The surface this binder covers is mostly helical, with loops along its edge. Greasy patches lie between charged side chains, many of them arginines, so a binder here needs both nonpolar contact and well-placed charge. The target is an HPt domain-containing protein from an unclassified Caulobacter; HPt domains typically relay phosphoryl groups in bacterial signalling. The binder is a nanobody, numbered straight along its chain. All structures and binding outcomes below are predicted by a computer model; no assay has measured any of them.

Target sequence: MSVDDCSTWGRLTSLPSRSIRHCWLRTFAPRLRAAMVNDPLAPLRARFTQRCVDDIATLRSLLNQDEVVRREPLRLLVHGLSGIAGSFGHASLSALAGDMDYALTQDQLVSDEKLSELVTALERIISEALGSEEP

Starting nanobody: QVQLVETGGGSVQAGDSLTLSCAASERDVIILVVGWYRQVPGKEREPVAALDLVMRRINYADSVEGRFTISRDNAKNTMYLRMSSLKPEDTAVYYCAADILSSERGVQTYWGQGTQVTVSS

The two are predicted to dock like this:
Amino acid sequence: MSVDDCSTWGRLTSLPSRSIRHCWLRTFAPRLRAAMVNDPLAPLRARFTQRCVDDIATLRSLLNQDEVVRREPLRLLVHGLSGIAGSFGHASLSALAGDMDYALTQDQLVSDEKLSELVTALERIISEALGSEEP
Amino acid sequence: QVQLVETGGGSVQAGDSLTLSCAASERDVIILVVGWYRQVPGKEREPVAALDLVMRRINYADSVEGRFTISRDNAKNTMYLRMSSLKPEDTAVYYCAADILSSERGVQTYWGQGTQVTVSS
């Protein structure tokens, strides 16, 4: 399926669109809400939260790959994540990603269990971020 | 498997208010985006309102802007559509849809079964 058109969503219920966000961004221009009254860093936190969602998708794809094959893409992911997580005050996530980055730099393999631990840590951060504010 | 359940539909008079609810069947899922859609028989399903919890953005269809409010109760994992100043043109089956992140399946889109809203003049 090349590019889904949100206008065909309701006509072809057997051919679902990609996602609600995708359909709304193509159909309606979003208006930025002033939902950051007491946190001037809220837009940056929102982008970090989206990064966490994207990283989970990548990690789940890597879990379907051989440990040797996934080494380099995993290292790049955790290297970047370690840095940016620390910048947003997520020291535990930064340390976990940093430990994995170091291990991969030392030519060690990272188990499925360890990747799943990272996924779980990211999910917890997302859940906390989405539970802490109302739109 | 996650299921969405809509409640709160019914028959009301023009000018009345009604609140629709949408609850996820499982408690340990992360709702990323929720949307409300509606369908009049013989017409295409159309978007009504969307709440992007990650990017913290709300969108409304022009026809409902100012009258409808989408919101979430994060403690109950329940989403709402508060409909004020209802018009006969708002008569439709209303569907809840959500992009949900789960440990087993990643991000997937789920749809509710729909709930009827009827607005009499």

In the starting model, CDR1 places Ile30 against target Glu123 and Ser127, Leu32 against Val53, and Val33 against Ile20 and Arg21. CDR2 sets Val54 on Thr49, Gln50 and Leu130, while binder Asp52 and Arg56 form salt bridges with target Arg21 and Glu133. CDR3 reaches Ser19, Ile20, Ile56, Arg60 and Glu123. This nanobody is the first template, and each mutant is compared with the template of the moment.

### Mutant 1: Leu32 to Ala

Leu32, in CDR1, rests its nonpolar side chain on target Val53. The mutation keeps the position nonpolar but makes it much smaller.

It is predicted to diminish binding greatly, and the template stays. The model no longer settles on a reliable placement, so there are no new contacts to read. Alanine probably offers too little greasy surface to replace leucine against Val53.

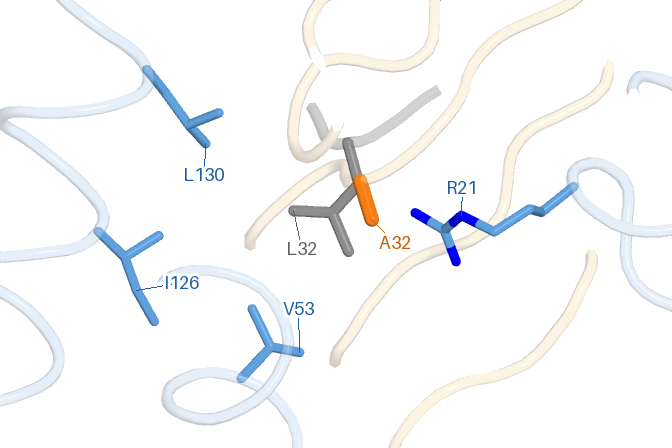
Leu32 to Ala, with the old side chain in gray, the new one in orange and target residues, including Val53, in blue. Each close-up shows one of several predicted models, with close polar atoms joined by dashes; only those that persist from model to model count as bonds in the text.

### Mutant 2: Asp99 to Glu

Asp99, in CDR3, packs against target Ser19 and Ile20, and its side chain hydrogen-bonds to the backbone of Ile20. Glutamate keeps the negative charge on a longer side chain.

Binding is predicted to stay about level, so the template is kept. The binder does shift: Glu99 now lies against Leu12, binder Val33 trades Ile20 for Thr13, and Met55 gains Gln50. Pro47 loses Trp24, and Asp52 loses its salt bridge with Arg21. The extra length probably disturbs the old fit, with gains and losses roughly cancelling.

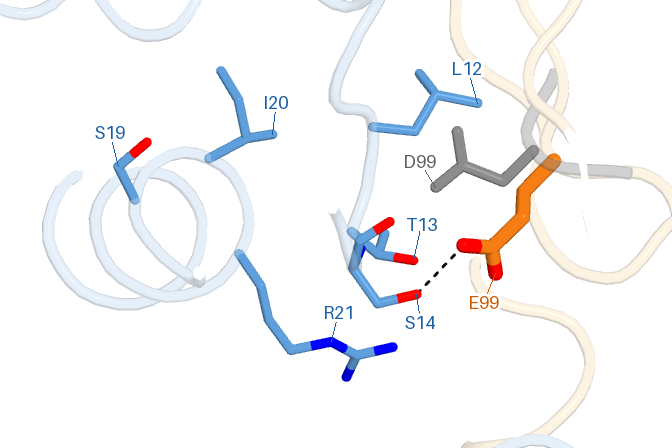
Asp99 to Glu, shown with target Leu12, Thr13, Ser19 and Ile20.

### Mutant 3: Val54 to Ile

Val54, in CDR2, packs on target Thr49, Gln50 and Leu130. Isoleucine is also nonpolar and slightly larger.

This mutation is predicted to boost binding, and Ile54 enters the template. It keeps all three contacts. Elsewhere, binder Asp62 gains a salt bridge with target Arg31, and binder Arg57 no longer sits close to the like-charged Arg21. The larger nonpolar side chain probably suits this patch.

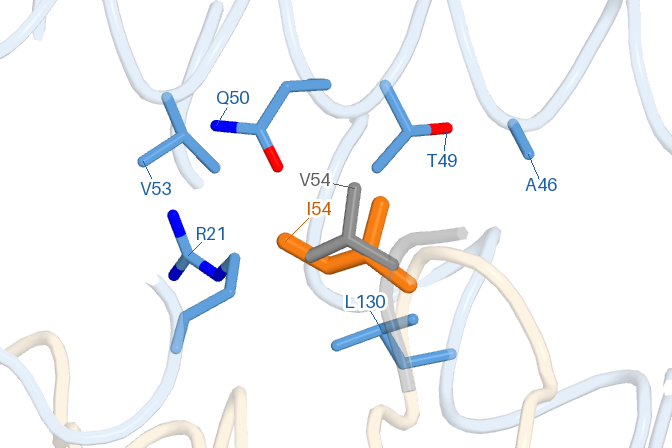
Val54 to Ile, shown with target Thr49, Gln50 and Leu130.

### Mutant 4: Ile58 to Leu, Ala97 to Met, Asp99 to Leu

In the template, Ile58 of CDR2 only grazes target Leu32. In CDR3, Ala97 packs on Ile20 and Asp99 hydrogen-bonds to Ser19. The three mutations reshape one side chain, enlarge another and remove a charge.

Together they are predicted to diminish binding greatly, leaving the template unchanged. No dependable placement emerges. Losing the polar group at 99 may contribute, but the three effects cannot be separated.

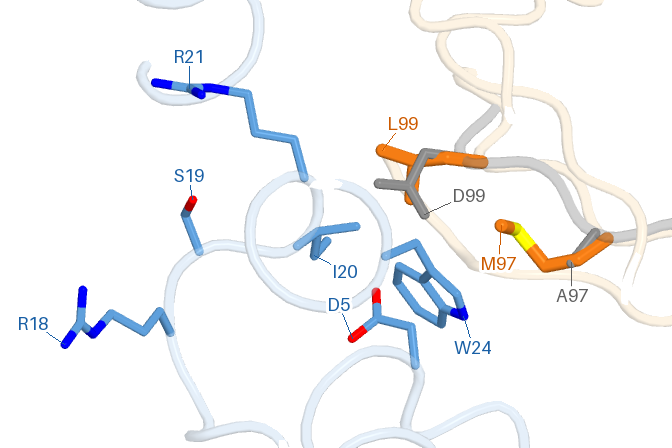
Ala97 to Met and Asp99 to Leu, shown with target Ser19, Ile20 and Trp24.

### Mutant 5: Leu32 to Tyr, Ser103 to Glu, Glu104 to Asp

Leu32 packs on target Val53. In CDR3, Ser103 hydrogen-bonds to Glu123, and the backbones of Ser103 and Glu104 both hydrogen-bond to Arg60. The mutations bring an aromatic ring to 32, a negative charge to 103 and a shorter acid to 104.

The set is predicted to diminish binding severely, and the template holds. The model finds no trustworthy arrangement. Glu103 would put a negative charge near target Glu123, a plausible source of repulsion, though any of the three could be responsible.

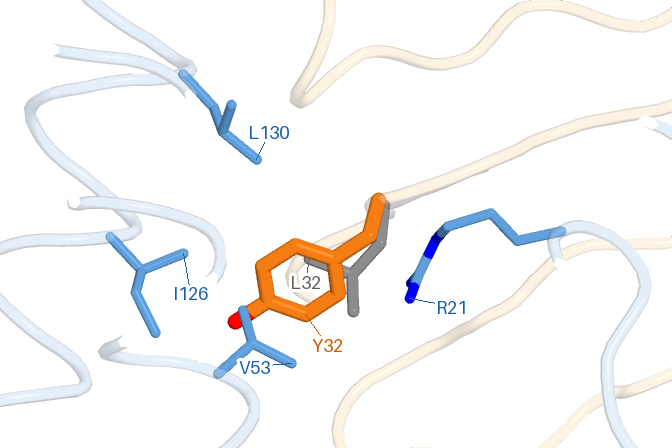
Leu32 to Tyr, laid onto the template's pose, with target Val53 and Ile126.

### Mutant 6: Arg105 to Val

Arg105, in CDR3, makes only slight contact with target Arg60. Valine removes its positive charge and much of its length.

Despite that modest starting contact, the mutation is predicted to diminish binding greatly. The template remains in place, and the mutant's position on the target is unresolved. The contacts do not explain so large a loss.

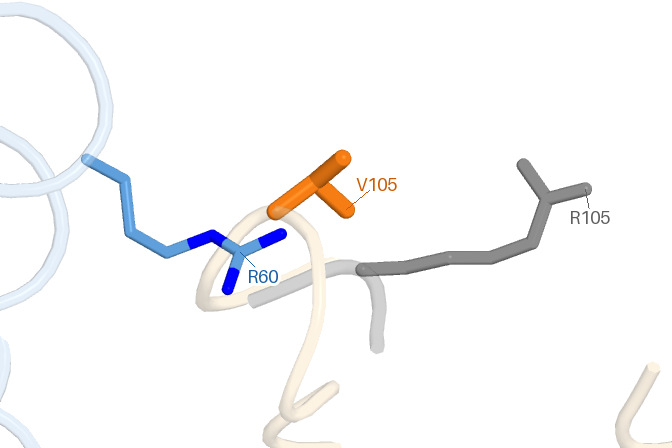
Arg105 to Val, laid onto the template's pose, with target Arg60.

### Mutant 7: Ile58 to Val, Gly106 to Ser, Thr109 to Asp

Ile58 grazes target Leu32, Gly106 lies lightly beside Arg60, and Thr109, late in CDR3, packs on Ile20. The mutations trim a nonpolar side chain, add a small polar one and introduce a negative charge.

Predicted binding is essentially unchanged, so the template does not move. Val58 has no lasting contact, Ser106 lightly meets Ala57 and Arg60, and Asp109 touches Arg18 as well as Ile20. Ile30 keeps Glu123, Pro47 reaches Thr27 and Ile54 reaches Ala46, but Ser103 loses its hydrogen bond to Glu123. Asp109 beside positive Arg18 is probably favorable, but its separate effect is unknown.

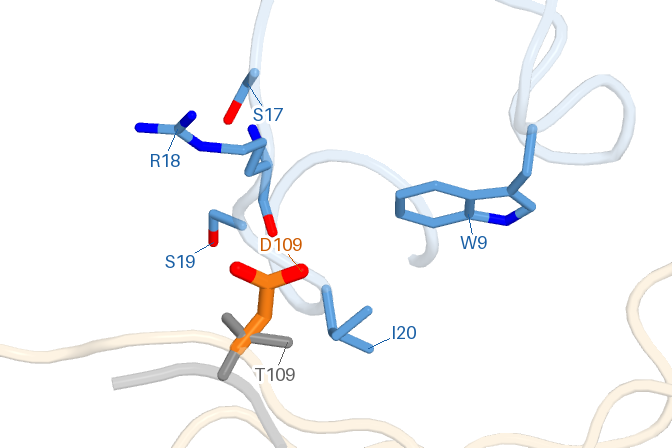
Thr109 to Asp, shown with target Arg18, Ser19 and Ile20.

### Mutant 8: Asp99 to Glu

The mutation from mutant 2 returns, now in the template carrying Ile54. Here Asp99 hydrogen-bonds to target Ser19.

This time it is predicted to diminish binding, a plain loss, and Asp99 stays. Glu99 finds no stable partner, and binder Arg56 loses a hydrogen bond to the backbone of Ala129. The longer acid probably cannot take over aspartate's place.

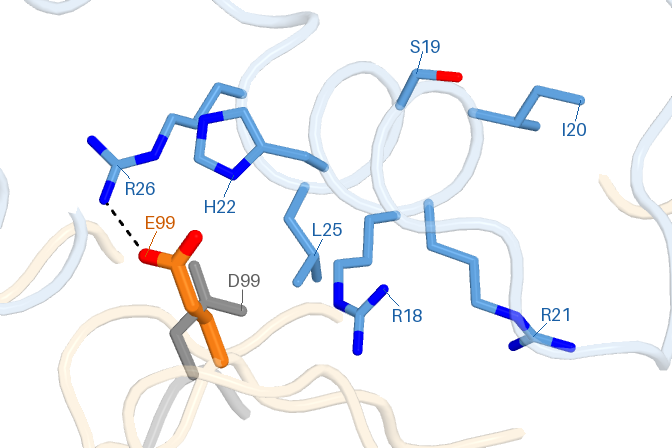
Asp99 to Glu in the Ile54 template, shown with target Ser19, Ile20 and Arg21.

### Mutant 9: Val33 to Thr, Ile54 to Gly, Asp99 to Gln

Val33 packs on target Ile20 and Arg21, Ile54 on Thr49, Gln50 and Leu130, and Asp99 hydrogen-bonds to Ser19. The mutations make 33 more polar, strip 54 of its side chain and replace the acid at 99 with a neutral amide.

The combination is predicted to diminish binding by a wide margin, so the template is retained. No credible interface forms. Glycine must give up Ile54's side-chain packing, a likely contributor, but the blame cannot be divided.

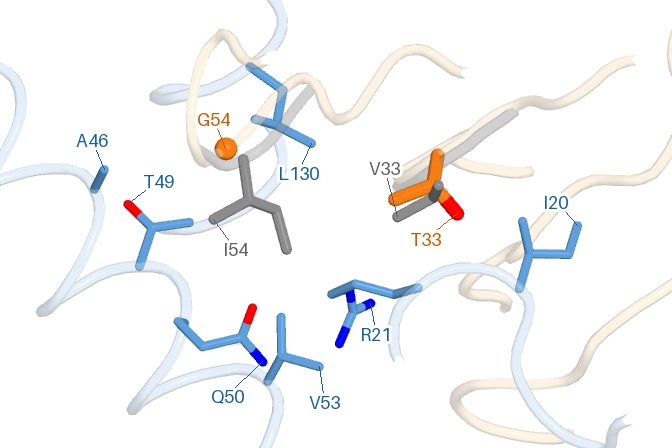
Val33 to Thr and Ile54 to Gly, laid onto the template's pose, with target Ile20, Arg21, Thr49 and Leu130.

### Mutant 10: Ala97 to Phe

Ala97, in CDR3, packs its small side chain on target Ile20. Phenylalanine puts a large aromatic ring there.

Binding is predicted to diminish greatly, and Ala97 remains in the template. The binder's placement becomes uncertain. The ring is probably too bulky for this position, even though the neighboring surface is nonpolar.

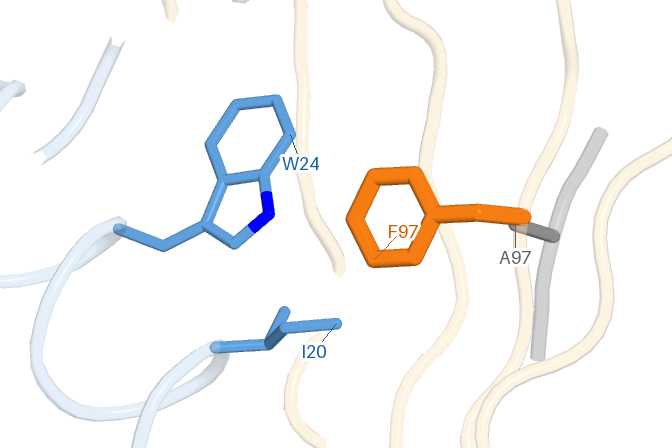
Ala97 to Phe, shown with target Ile20 and Trp24.

### Mutant 11: Thr109 to Asn

Thr109 packs on target Ile20. Asparagine is polar and uncharged, with an amide at its tip.

The mutation is predicted to boost binding, and Asn109 joins Ile54 in the template. Asn109 keeps the contact with Ile20, while binder Leu53 gains one with Leu130. Neither clearly accounts for the improvement.

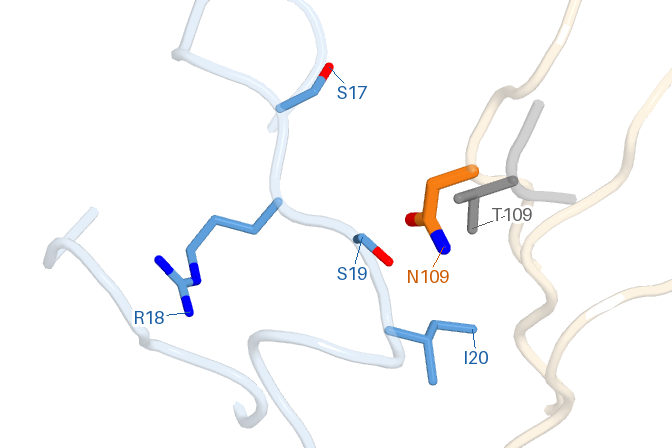
Thr109 to Asn, shown with target Arg18, Ser19 and Ile20.

### Mutant 12: Leu32 to Arg, Leu101 to Met, Ser103 to Asn

Leu32 packs on target Val53 and Leu101 on Ile56. Ser103 hydrogen-bonds to Glu123 through its side chain and to Arg60 through its backbone. The mutations place a positive charge at 32, a more flexible nonpolar chain at 101 and an amide at 103.

Together they are predicted to diminish binding drastically, and the template is untouched. The modelled placement cannot be relied on. A charged arginine is probably a poor replacement for leucine on Val53, but the other two changes may also matter.

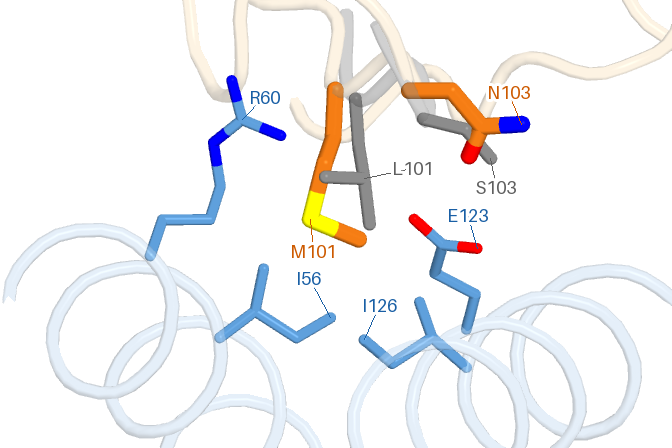
Leu101 to Met and Ser103 to Asn, laid onto the template's pose, with target Ile56, Arg60 and Glu123.

### Mutant 13: Ile30 to Val

Ile30, in CDR1, packs on target Glu123, Ile126 and Ser127. Valine is one carbon smaller and equally nonpolar.

Small as it looks, this mutation is predicted to diminish binding greatly, so Ile30 stays. The model gives no secure interface. Reduced packing may play a part, but it hardly explains the size of the drop.

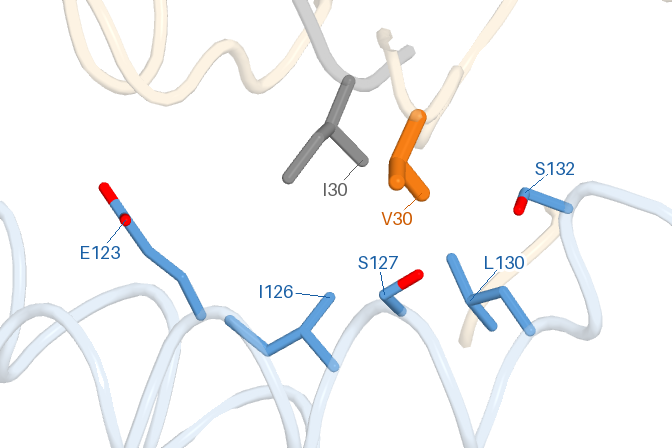
Ile30 to Val, shown with target Glu123, Ile126 and Ser127.

### Mutant 14: Asp99 to Glu

The same mutation is tried once more, now with Ile54 and Asn109 in the template. Asp99 packs on target Ser19 and Ile20, and its side chain hydrogen-bonds to Ser19 and to the backbone of Ile20.

Binding is now predicted to diminish greatly, and the template keeps Asp99. No reliable position is found for the mutant. As before, the likely problem is length, since the charge is unchanged.

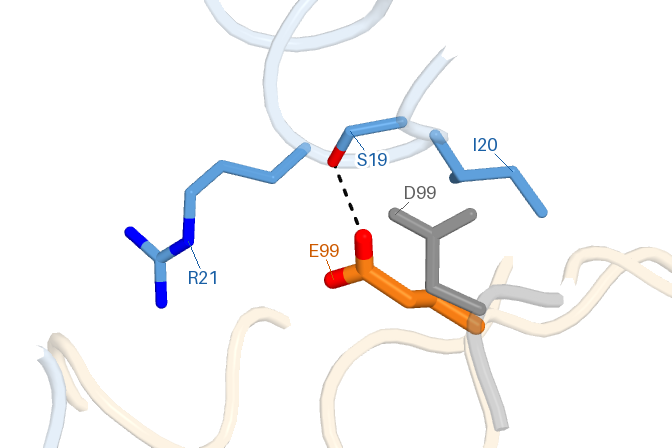
Asp99 to Glu in the template with Ile54 and Asn109, shown with target Ser19, Ile20 and Arg21.

### Mutant 15: Ile58 to Thr

Ile58 skims target Arg31 and Arg33. Threonine is smaller and more polar.

The mutation is predicted to leave binding about where it was, and the template keeps Ile58. Thr58 lightly touches target Leu32. Ile54 gains Ala46, while Asn59 loses Phe28. A side chain with so little contact probably has little to lose.

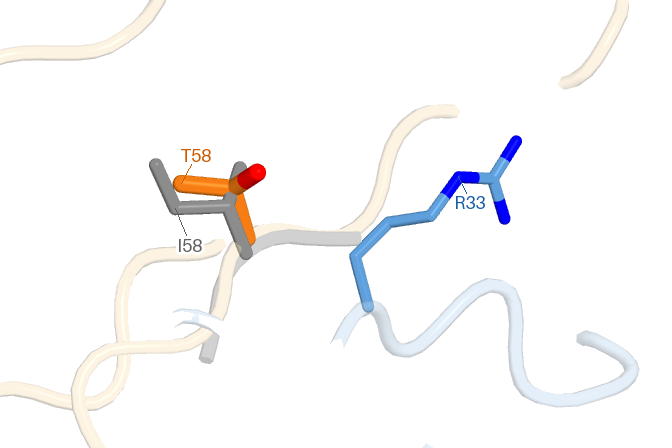
Ile58 to Thr, shown with target Arg33.

### Mutant 16: Asp28 to Asn, Val33 to Ala, Ser103 to Arg

Asp28, in CDR1, has no steady target contact. Val33 packs on Ile20 and Arg21, while Ser103 hydrogen-bonds to Glu123 and, through its backbone, to Arg60. The mutations neutralize 28, shrink 33 and give 103 a long, positive side chain.

The trio is predicted to boost binding, and all three mutations enter the template. Asn28 still touches nothing steadily, and Ala33 keeps both of valine's contacts. Arg103 retains the backbone hydrogen bond to Arg60, adds one to Thr120, and packs on and forms a salt bridge with Glu123. That pairing of opposite charges is a likely contributor, though the mutations are not tested apart.

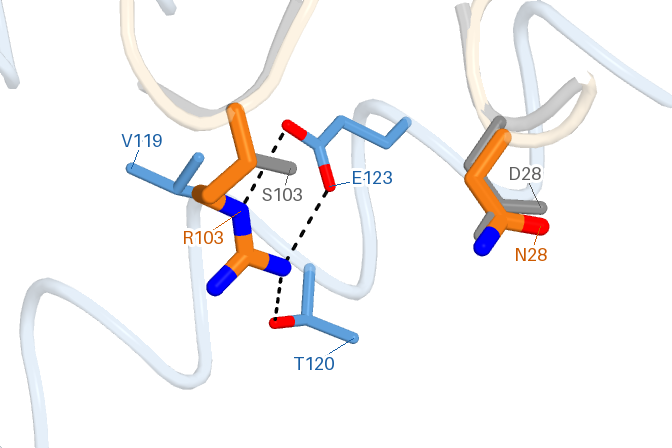
Asp28 to Asn and Ser103 to Arg, shown with target Thr120 and Glu123.

### Mutant 17: Leu101 to Ile

Leu101, in CDR3, packs on target Ile56. Isoleucine has the same size and greasy character, but a different shape.

Binding is predicted to diminish greatly, and the template stands. The binder shifts, and Ile101 meets Ile126 instead of Ile56. Ile54 loses Leu130, and the salt bridges from binder Asp62 to Arg31 and Glu65 to Arg33 disappear. The branched side chain probably does not fit in leucine's place.

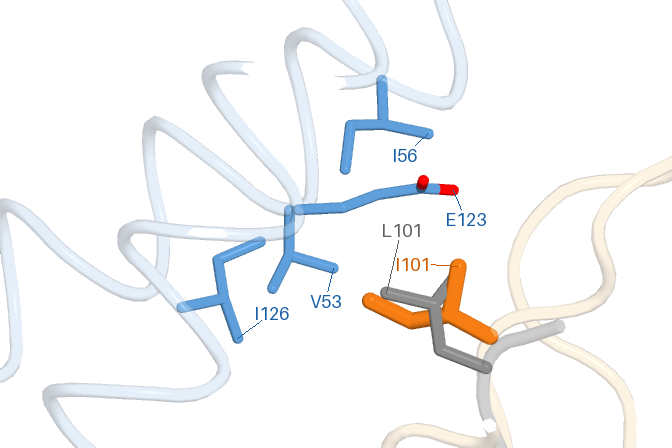
Leu101 to Ile, shown with target Ile56 and Ile126.

### The best design and what the target wants

The best design is mutant 16, carrying Asn28, Ala33, Ile54, Arg103 and Asn109. Its binding is predicted to be far stronger than the starting nanobody's.

Final nanobody: QVQLVETGGGSVQAGDSLTLSCAASERNVIILAVGWYRQVPGKEREPVAALDLIMRRINYADSVEGRFTISRDNAKNTMYLRMSSLKPEDTAVYYCAADILSRERGVQNYWGQGTQVTVSS

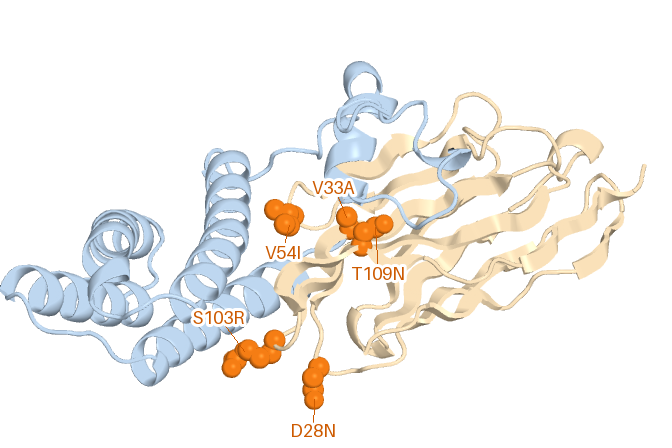
The whole final complex, with the target in pale blue, the binder in pale orange and the side chains that differ from the start as orange spheres.

The predictions favor a binder that fits nonpolar side chains closely to this surface and matches its charges. Ile30, Leu32 and Leu101 carry much of the greasy contact, near target Ile126, Val53 and Ile56. Even Ile30 to Val or Leu101 to Ile is costly, as is Leu32 to Ala; tyrosine and arginine at 32 appear only in failing combinations. At 54, isoleucine is favored over valine, while glycine is tested only in a losing set.

Position 97 favors a small side chain: phenylalanine is costly alone, and methionine fares badly in company. Position 33 accepts alanine within an improving set. At 99, aspartate is the safest choice beside Ser19 and Ile20. Glutamate ranges from neutral to very harmful as the template changes, and leucine and glutamine occur only in losing groups.

Near target Glu123, a positive side chain at 103 looks promising, while glutamate and asparagine there belong to failing sets; none of the three is isolated. Asparagine at 109 is favored, for reasons the contacts leave unclear, and Arg105 is best kept despite its slight contact. Position 58 is more forgiving: threonine is neutral alone and valine is neutral in company, though leucine appears in a failing set. The main things to avoid are bulk at 97, lost greasy contact at 30, 32 and 101, and a longer acid at 99.